Biochemist: The target is a bacterial DNA polymerase beta domain protein region.

Target sequence: MNLPELTPAQKRLVEELCRRHFVRRLALFGSFARGEGREGSDVDLLVSFLEDREPGLLGLMALQEDLGEAFGRTVDLHTPEDLSRFFRDRVVREAVDLLGLVLR

Starting minibinder: SRKVVSIQELIELAKELLASESSEEFERILEEKNREWAGSFLGTEVAREAGRVLARALKKAKVAGAEERKRILRQLIKDLKAYREEERRLAQ

Co-folded model of the target and the binder:
């Protein structure tokens, strides 16, 4: 299955979280991006931040938890550097941008 | 290269937070650790799950009164120790 479309309220919450945390890109990958997700599947998200705004580990974990609440599903949040070198370039290229966020 | 943060290091943070004497000290500890762990990551699936439990506990602890915060942090330490044991078991 594809990821269910976020409600307008969920979109606003995600956008506010992204603004607050200086997110440059938030994108879907993994099973939901391929239309292979299941009702219990985690939401795999790729995140990048504005230059010099990358959070530390605790900040990233907090954002992951908050996004999970907004999606109503467990979120597995990754930066490009967290991904296996084997898959990294493909995932970054093929991830599906959420809510059209392109912030600079 | 990037620093791997262990579950033991998560336990030590929780203990330091539990020992804090004020909300101001609690927040200062978190801010300092976040800077120390800039660019760091959790290296195993078990450690990542421990990180989720930590994040949920800290969110609650930030808005809790002093006694409830201590209770949350004590339970967090117990939970993190269980994750550490699981990670050790899987590494055998």
């Amino acid at each position: 299955m594809n990821l269910p479309e976020l409600t307008p309220a969920q979109k606003r919450l995600v956008e506010e979280l992204c603004r607050r945390h200086f997110v440059r890109r938030l994108a879907l990958f993994g099973s939901f991006a391929r239309g292979e997700g299941r009702e219990g599947s985690d939401v795999d998200l790729l995140v990048s931040f504005l230059e010099d705004r990358e959070p530390g580990l605790l900040g990233l974990m907090a954002l992951q938890e908050d996004l999970g609440e907004a999606f109503g599903r467990t979120v597995d949040l990754h930066t490009p550097e967290d991904l296996s070198r084997f898959f990294r370039d493909r995932v970054v290229r093929e991830a599906v941008d959420l809510l059209g966020l392109v912030l600079r | 290269s990037r620093k791997v943060v262990s579950i033991q290091e998560l336990i030590e943070l929780a203990k330091e937070l539990l020992a804090s004497e004020s909300s101001e000290e609690f927040e200062r500890i978190l801010e300092e650790k976040n800077r120390e762990w800039a660019g760091s990551f959790l290296g195993t699936e078990v450690a990542r799950e421990a990180g989720r439990v930590l994040a949920r506990a800290l969110k609650k602890a930030k808005v809790a009164g002093a006694e409830e915060r201590k209770r949350i942090l004590r339970q967090l330490i117990k939970d993190l120790k269980a994750y550490r044991e699981e990670e050790r078991r899987l590494a055998q």

Structural biologist: All the structures and outcomes here are computed predictions, so real binding may differ.

Biochemist: What does R2K/K33F/R48T do to the binder?

Structural biologist: Binder R2 contacts target E81 and D82, K33 rests against target L58, and R48 engages target D76 and L77. The mutant ranks far worse. It has no reliable placement, perhaps because two arginine salt bridges are disturbed together.

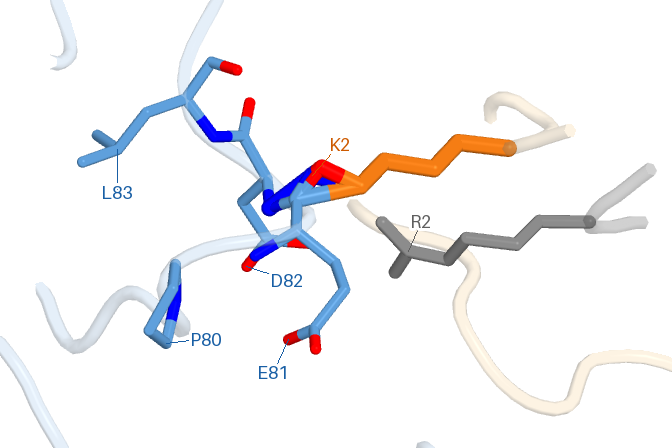
R2K near target E81 and D82, with the old side chain gray, the new one orange and target residues blue. Each close-up shows one of several predicted models, with close polar atoms joined by dashes; the text goes by what most predictions agree on, which may be fewer bonds.

Biochemist: And R56Y alone?

Structural biologist: Binder R56, in helix 3, forms a salt bridge with target E65. Tyrosine makes a far poorer predicted binder. It still lies against E65, and binder R48 gains a hydrogen bond to target H78, but neither apparently makes up for the lost charge pairing.

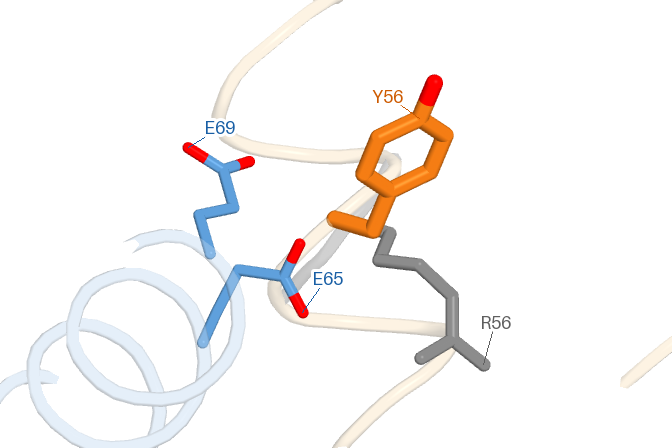
R56Y near target E65 and E69.

Biochemist: What about R2Y/R52W?

Structural biologist: Binder R2 pairs with target D82, while R52 touches target T74, hydrogen-bonds to V75's backbone and pairs with D76. This ranks far worse. No convincing complex emerges, plausibly because neutral aromatics cannot replace those salt bridges.

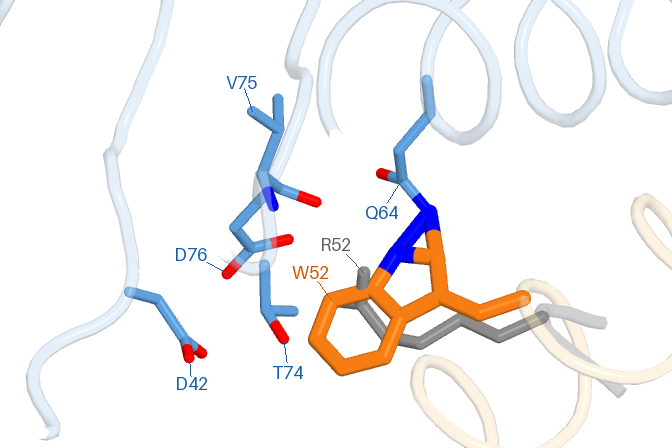
R52W near target T74, V75 and D76.

Biochemist: How does S23D/K33Y/K78R fare?

Structural biologist: Of these binder residues, only K33 steadily contacts the target, at L58. The ranking is essentially unchanged, so the starting design stays. Y33 only grazes that leucine, D23 and R78 make no lasting contact, and binder R2 loses its hydrogen bond to target E81.

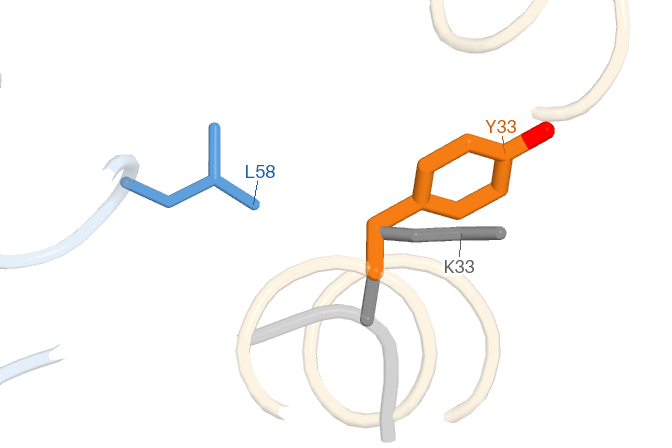
K33Y beside target L58.

Biochemist: And A38H/L42Y?

Structural biologist: Both are binder loop positions: A38 brushes target G56, and L42 sits against target L57. The mutant ranks worse. H38 bonds to target E54's backbone, Y42 touches target L57 and M61, and binder R52 gains a salt bridge to target E65. However, binder W37 loses its packing against L57, which may outweigh those additions.

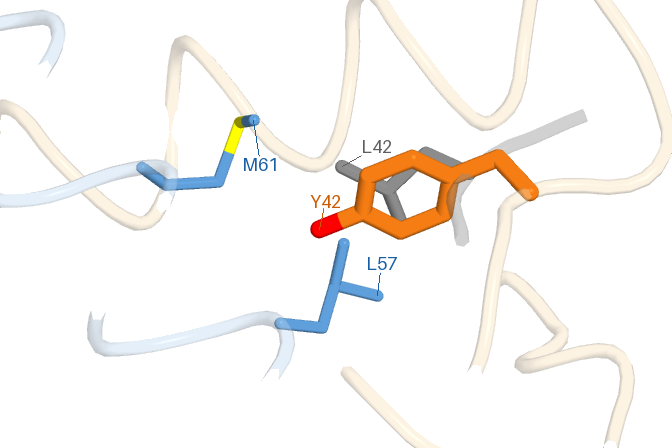
L42Y near target L57 and M61.

Biochemist: What happens with R52N?

Structural biologist: Binder R52 reaches from helix 3 to target T74, V75 and D76. Replacing it gives a much poorer predicted binder. Asparagine trades those contacts for a hydrogen bond to target Q64, probably lacking the length and charge to engage D76.

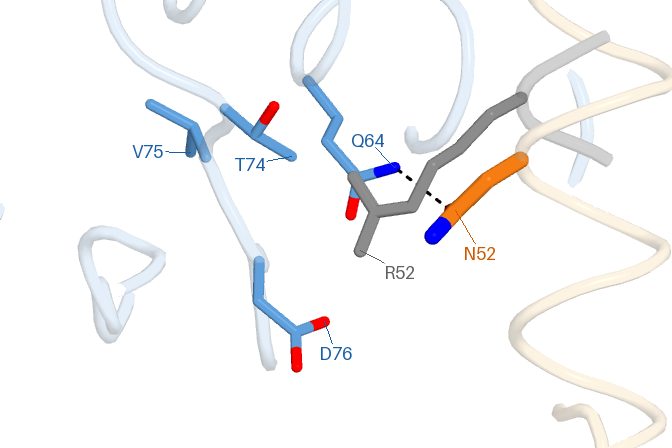
R52N near target Q64, T74, V75 and D76.

Biochemist: What about A38T/L54V?

Structural biologist: Binder A38 skims target G56, and L54, in helix 3, skims target L58 and M61. This mutant ranks better and becomes the best design so far. T38 remains peripheral, V54 settles against M61, and binder N34 adds hydrogen bonds to the backbone of target G56 and L57. The smaller valine may allow closer seating, though neither substitution is isolated.

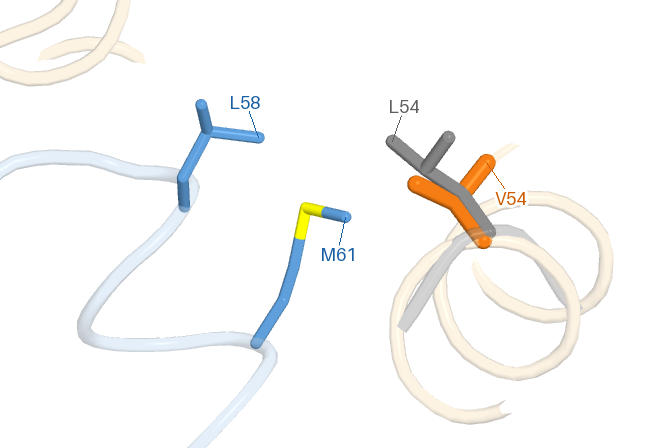
L54V near target L58 and M61.

Biochemist: On that background, what does L13W/L30M/R56N do?

Structural biologist: Binder L13 and, more faintly, L30 touch target L58, while R56 pairs with target E65. The result ranks far worse, with no dependable binding arrangement. Crowding around L58 and the lost salt bridge are both plausible causes.

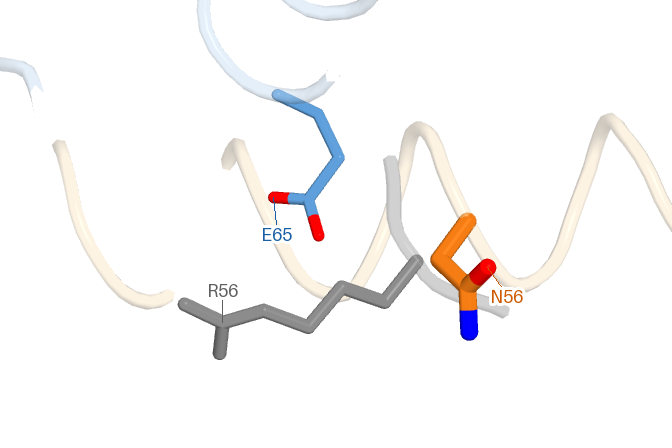
R56N beside target E65.

Biochemist: And R2Y/G51F?

Structural biologist: Binder R2 engages target E81 and D82, and G51, in helix 3, just reaches target M61. This is a far poorer predicted binder. Its placement is uncertain; a ring may not fit where glycine sits, and R2's charge is gone too.

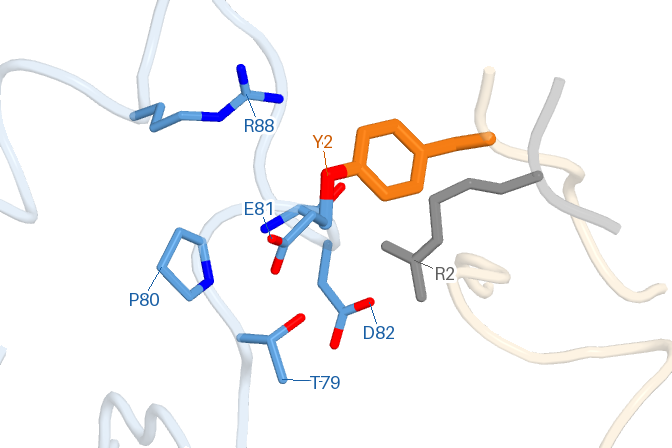
R2Y near target E81 and D82.

Biochemist: How about W37L/G51Y?

Structural biologist: Binder W37, in helix 2, covers target L57 and L58 and shares a backbone hydrogen bond with L57; G51 lies by target M61. The pair ranks far worse. No trustworthy complex forms, possibly because it removes useful bulk at 37 and crowds position 51.

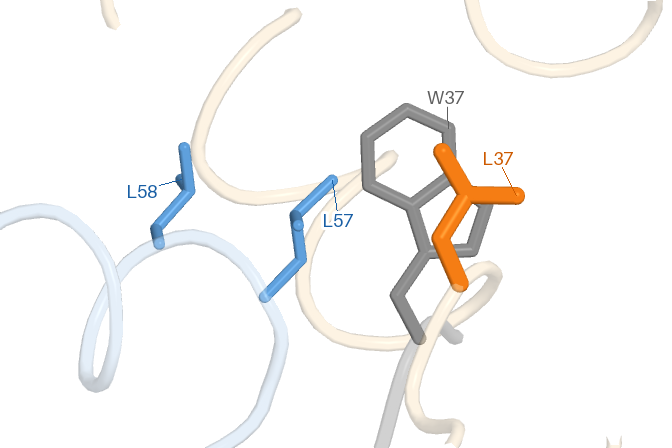
W37L near target L57 and L58.

Biochemist: What does K33Y/W37L give?

Structural biologist: Both binder residues contact target L58, and W37 also meets L57. The mutant ranks far worse. L37 keeps the backbone bond and packing with L57 but loses L58, which Y33 scarcely reaches. Since K33Y is tolerated in an earlier mutant, losing tryptophan's broad surface is the likelier cause.

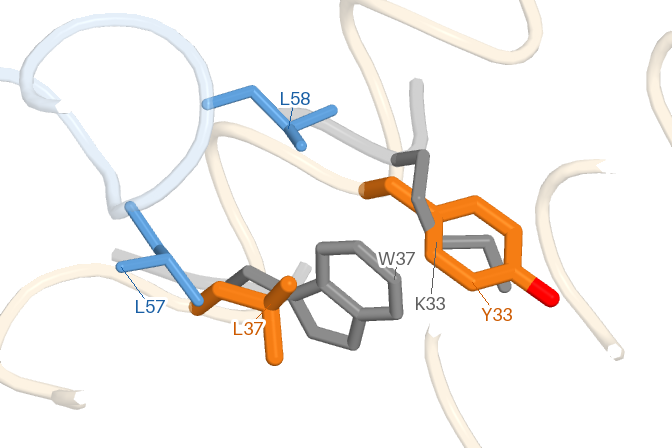
W37L and K33Y near target L57 and L58.

Biochemist: And R48K/A55E?

Structural biologist: Binder R48 now contacts target Q64, D76, L77 and H78, while A55 rests on target M61. Predicted binding is much poorer, and the binder finds no clear position. Lysine may not reproduce arginine's hydrogen bonds, and glutamate brings bulk and negative charge near target E65.

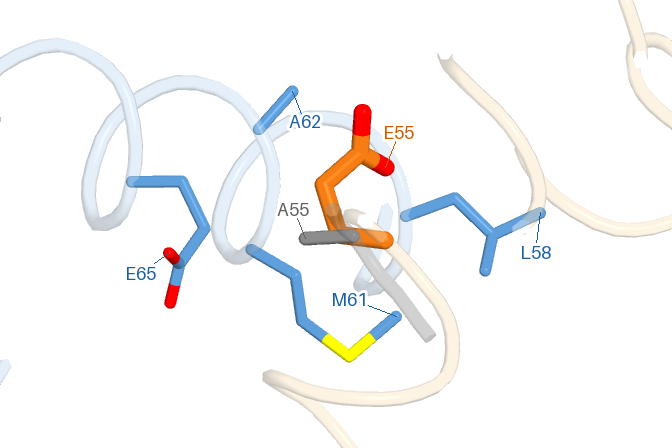
A55E near target M61, A62 and E65.

Biochemist: What about N34W?

Structural biologist: Binder N34, in helix 2, hydrogen-bonds to the target backbone from G56 through G59, where a helix begins. Tryptophan ranks far worse, leaving no credible pose. Asparagine probably caps that helix's exposed amide groups, which a bulky indole cannot do.

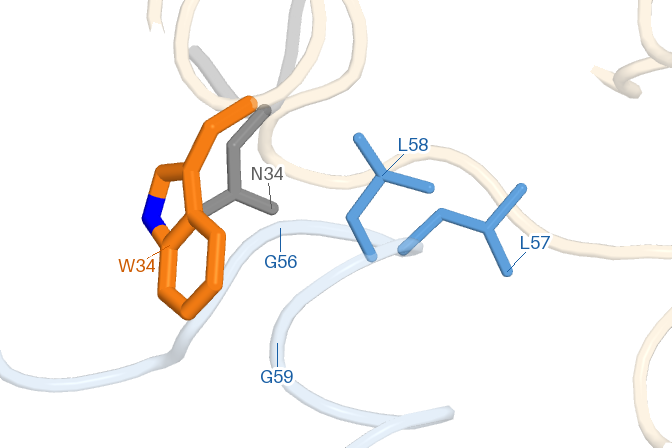
N34W near target G56 through G59.

Biochemist: How does S23A/L30I/L58F fare?

Structural biologist: Binder S23 and the binder's own L58 have no steady target contact, while L30 grazes target L58. This is a better predicted binder, and all three substitutions carry forward. I30 and F58 only brush target L58, and A23 makes no regular contact, so the contacts don't explain the gain.

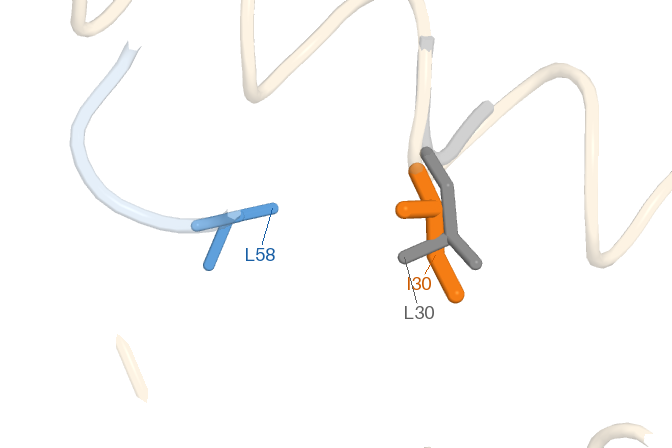
L30I beside target L58.

Biochemist: And I30L/N34D?

Structural biologist: Binder I30 lightly touches target L58, and N34 bonds to the backbone of target G56 through G59. The mutant ranks about level and is not kept. L30 stays marginal, and D34 preserves those bonds, suggesting that a compact hydrogen-bond acceptor is what matters.

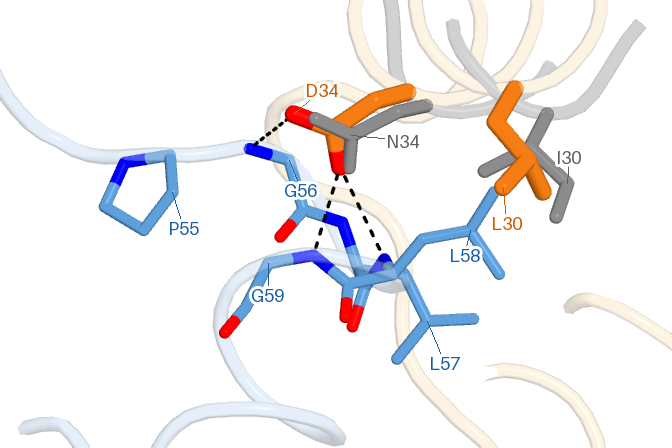
N34D and I30L near target P55 through G59.

Biochemist: What does S40A do?

Structural biologist: Binder S40, in a loop, makes glancing contact with target L57. Alanine ranks better and joins the best design so far. Its contact remains just as light; a nonpolar group may suit the neighboring leucine or the loop's shape.

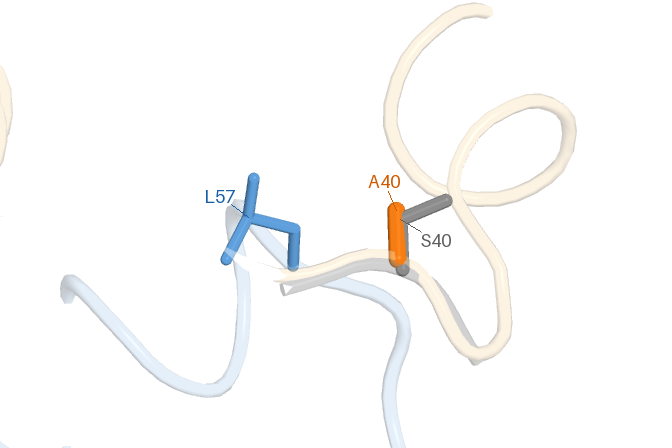
S40A beside target L57.

Biochemist: What about R2K/L13F/N34G?

Structural biologist: Binder R2 engages target E81 and D82, L13 touches target L58, and N34 bonds to target G56, L58 and G59. This ranks far worse. F13 retains L58 and binder F41 gains contact with target D82, but K2 merely leans on E81, and G34 loses the hydrogen bonds. The missing polar contacts probably account for the drop.

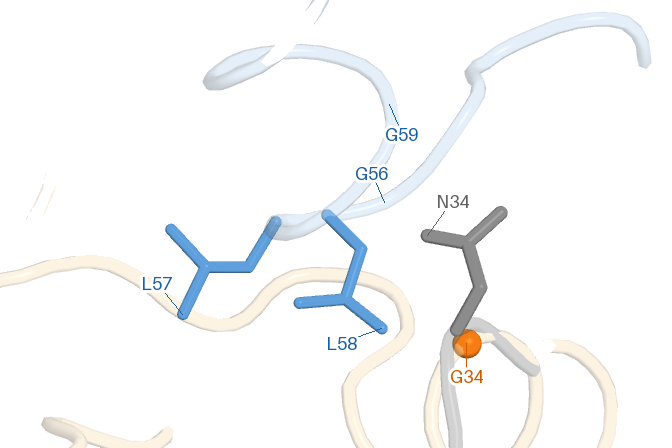
N34G near target G56 through G59.

Biochemist: And D79T/E86L?

Structural biologist: Both lie in binder helix 4, without steady target contacts. The ranking hardly moves, and neither is kept. The replacements don't engage the target either, which likely explains it.

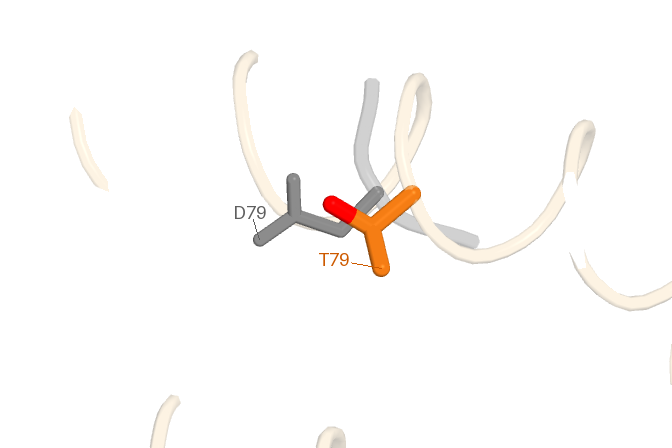
D79T, with no target residue close enough to draw.

Biochemist: Which design is best overall?

Structural biologist: The one carrying S23A/L30I/A38T/S40A/L54V/L58F, which ranks far better than the start and has a confidently predicted interface.

Its sequence: SRKVVSIQELIELAKELLASESAEEFERIIEEKNREWTGAFLGTEVAREAGRVVARAFKKAKVAGAEERKRILRQLIKDLKAYREEERRLAQ

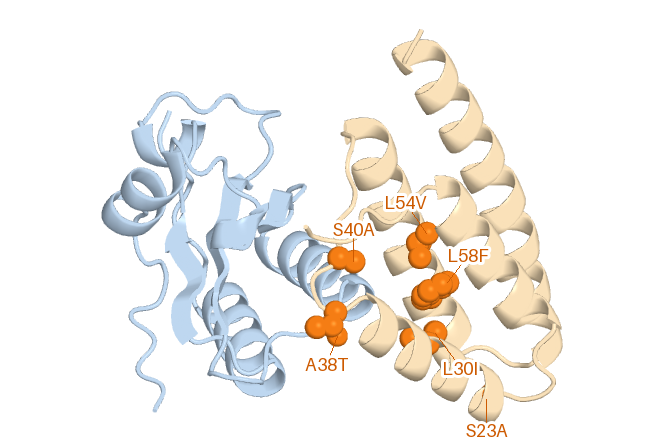
The final complex, with the target pale blue, the binder pale orange and substituted side chains as orange spheres.

Biochemist: So what does this target want from a binder?

Structural biologist: The predictions favor nonpolar cover for target L57, L58 and M61: a broad tryptophan at binder position 37, supported by V5, L13 and L42, with compact V54 and A55 against M61. Binder position 34 suits a small acceptor, asparagine or aspartate, for the target's exposed backbone.

Around that patch, they favor long, positive side chains: binder R2 for target D82, R48 and R52 for D76, R56 for E65, and K59 for D66 and E69. Single substitutions support this directly only at 52 and 56.

The predicted gains come from modest changes at lightly contacting positions, such as alanine at 40. Avoid neutralizing those arginines, shrinking W37 or removing the acceptor at 34. Aromatics at 51 and glutamate at 55 also look unfavorable, although they appear only alongside other substitutions.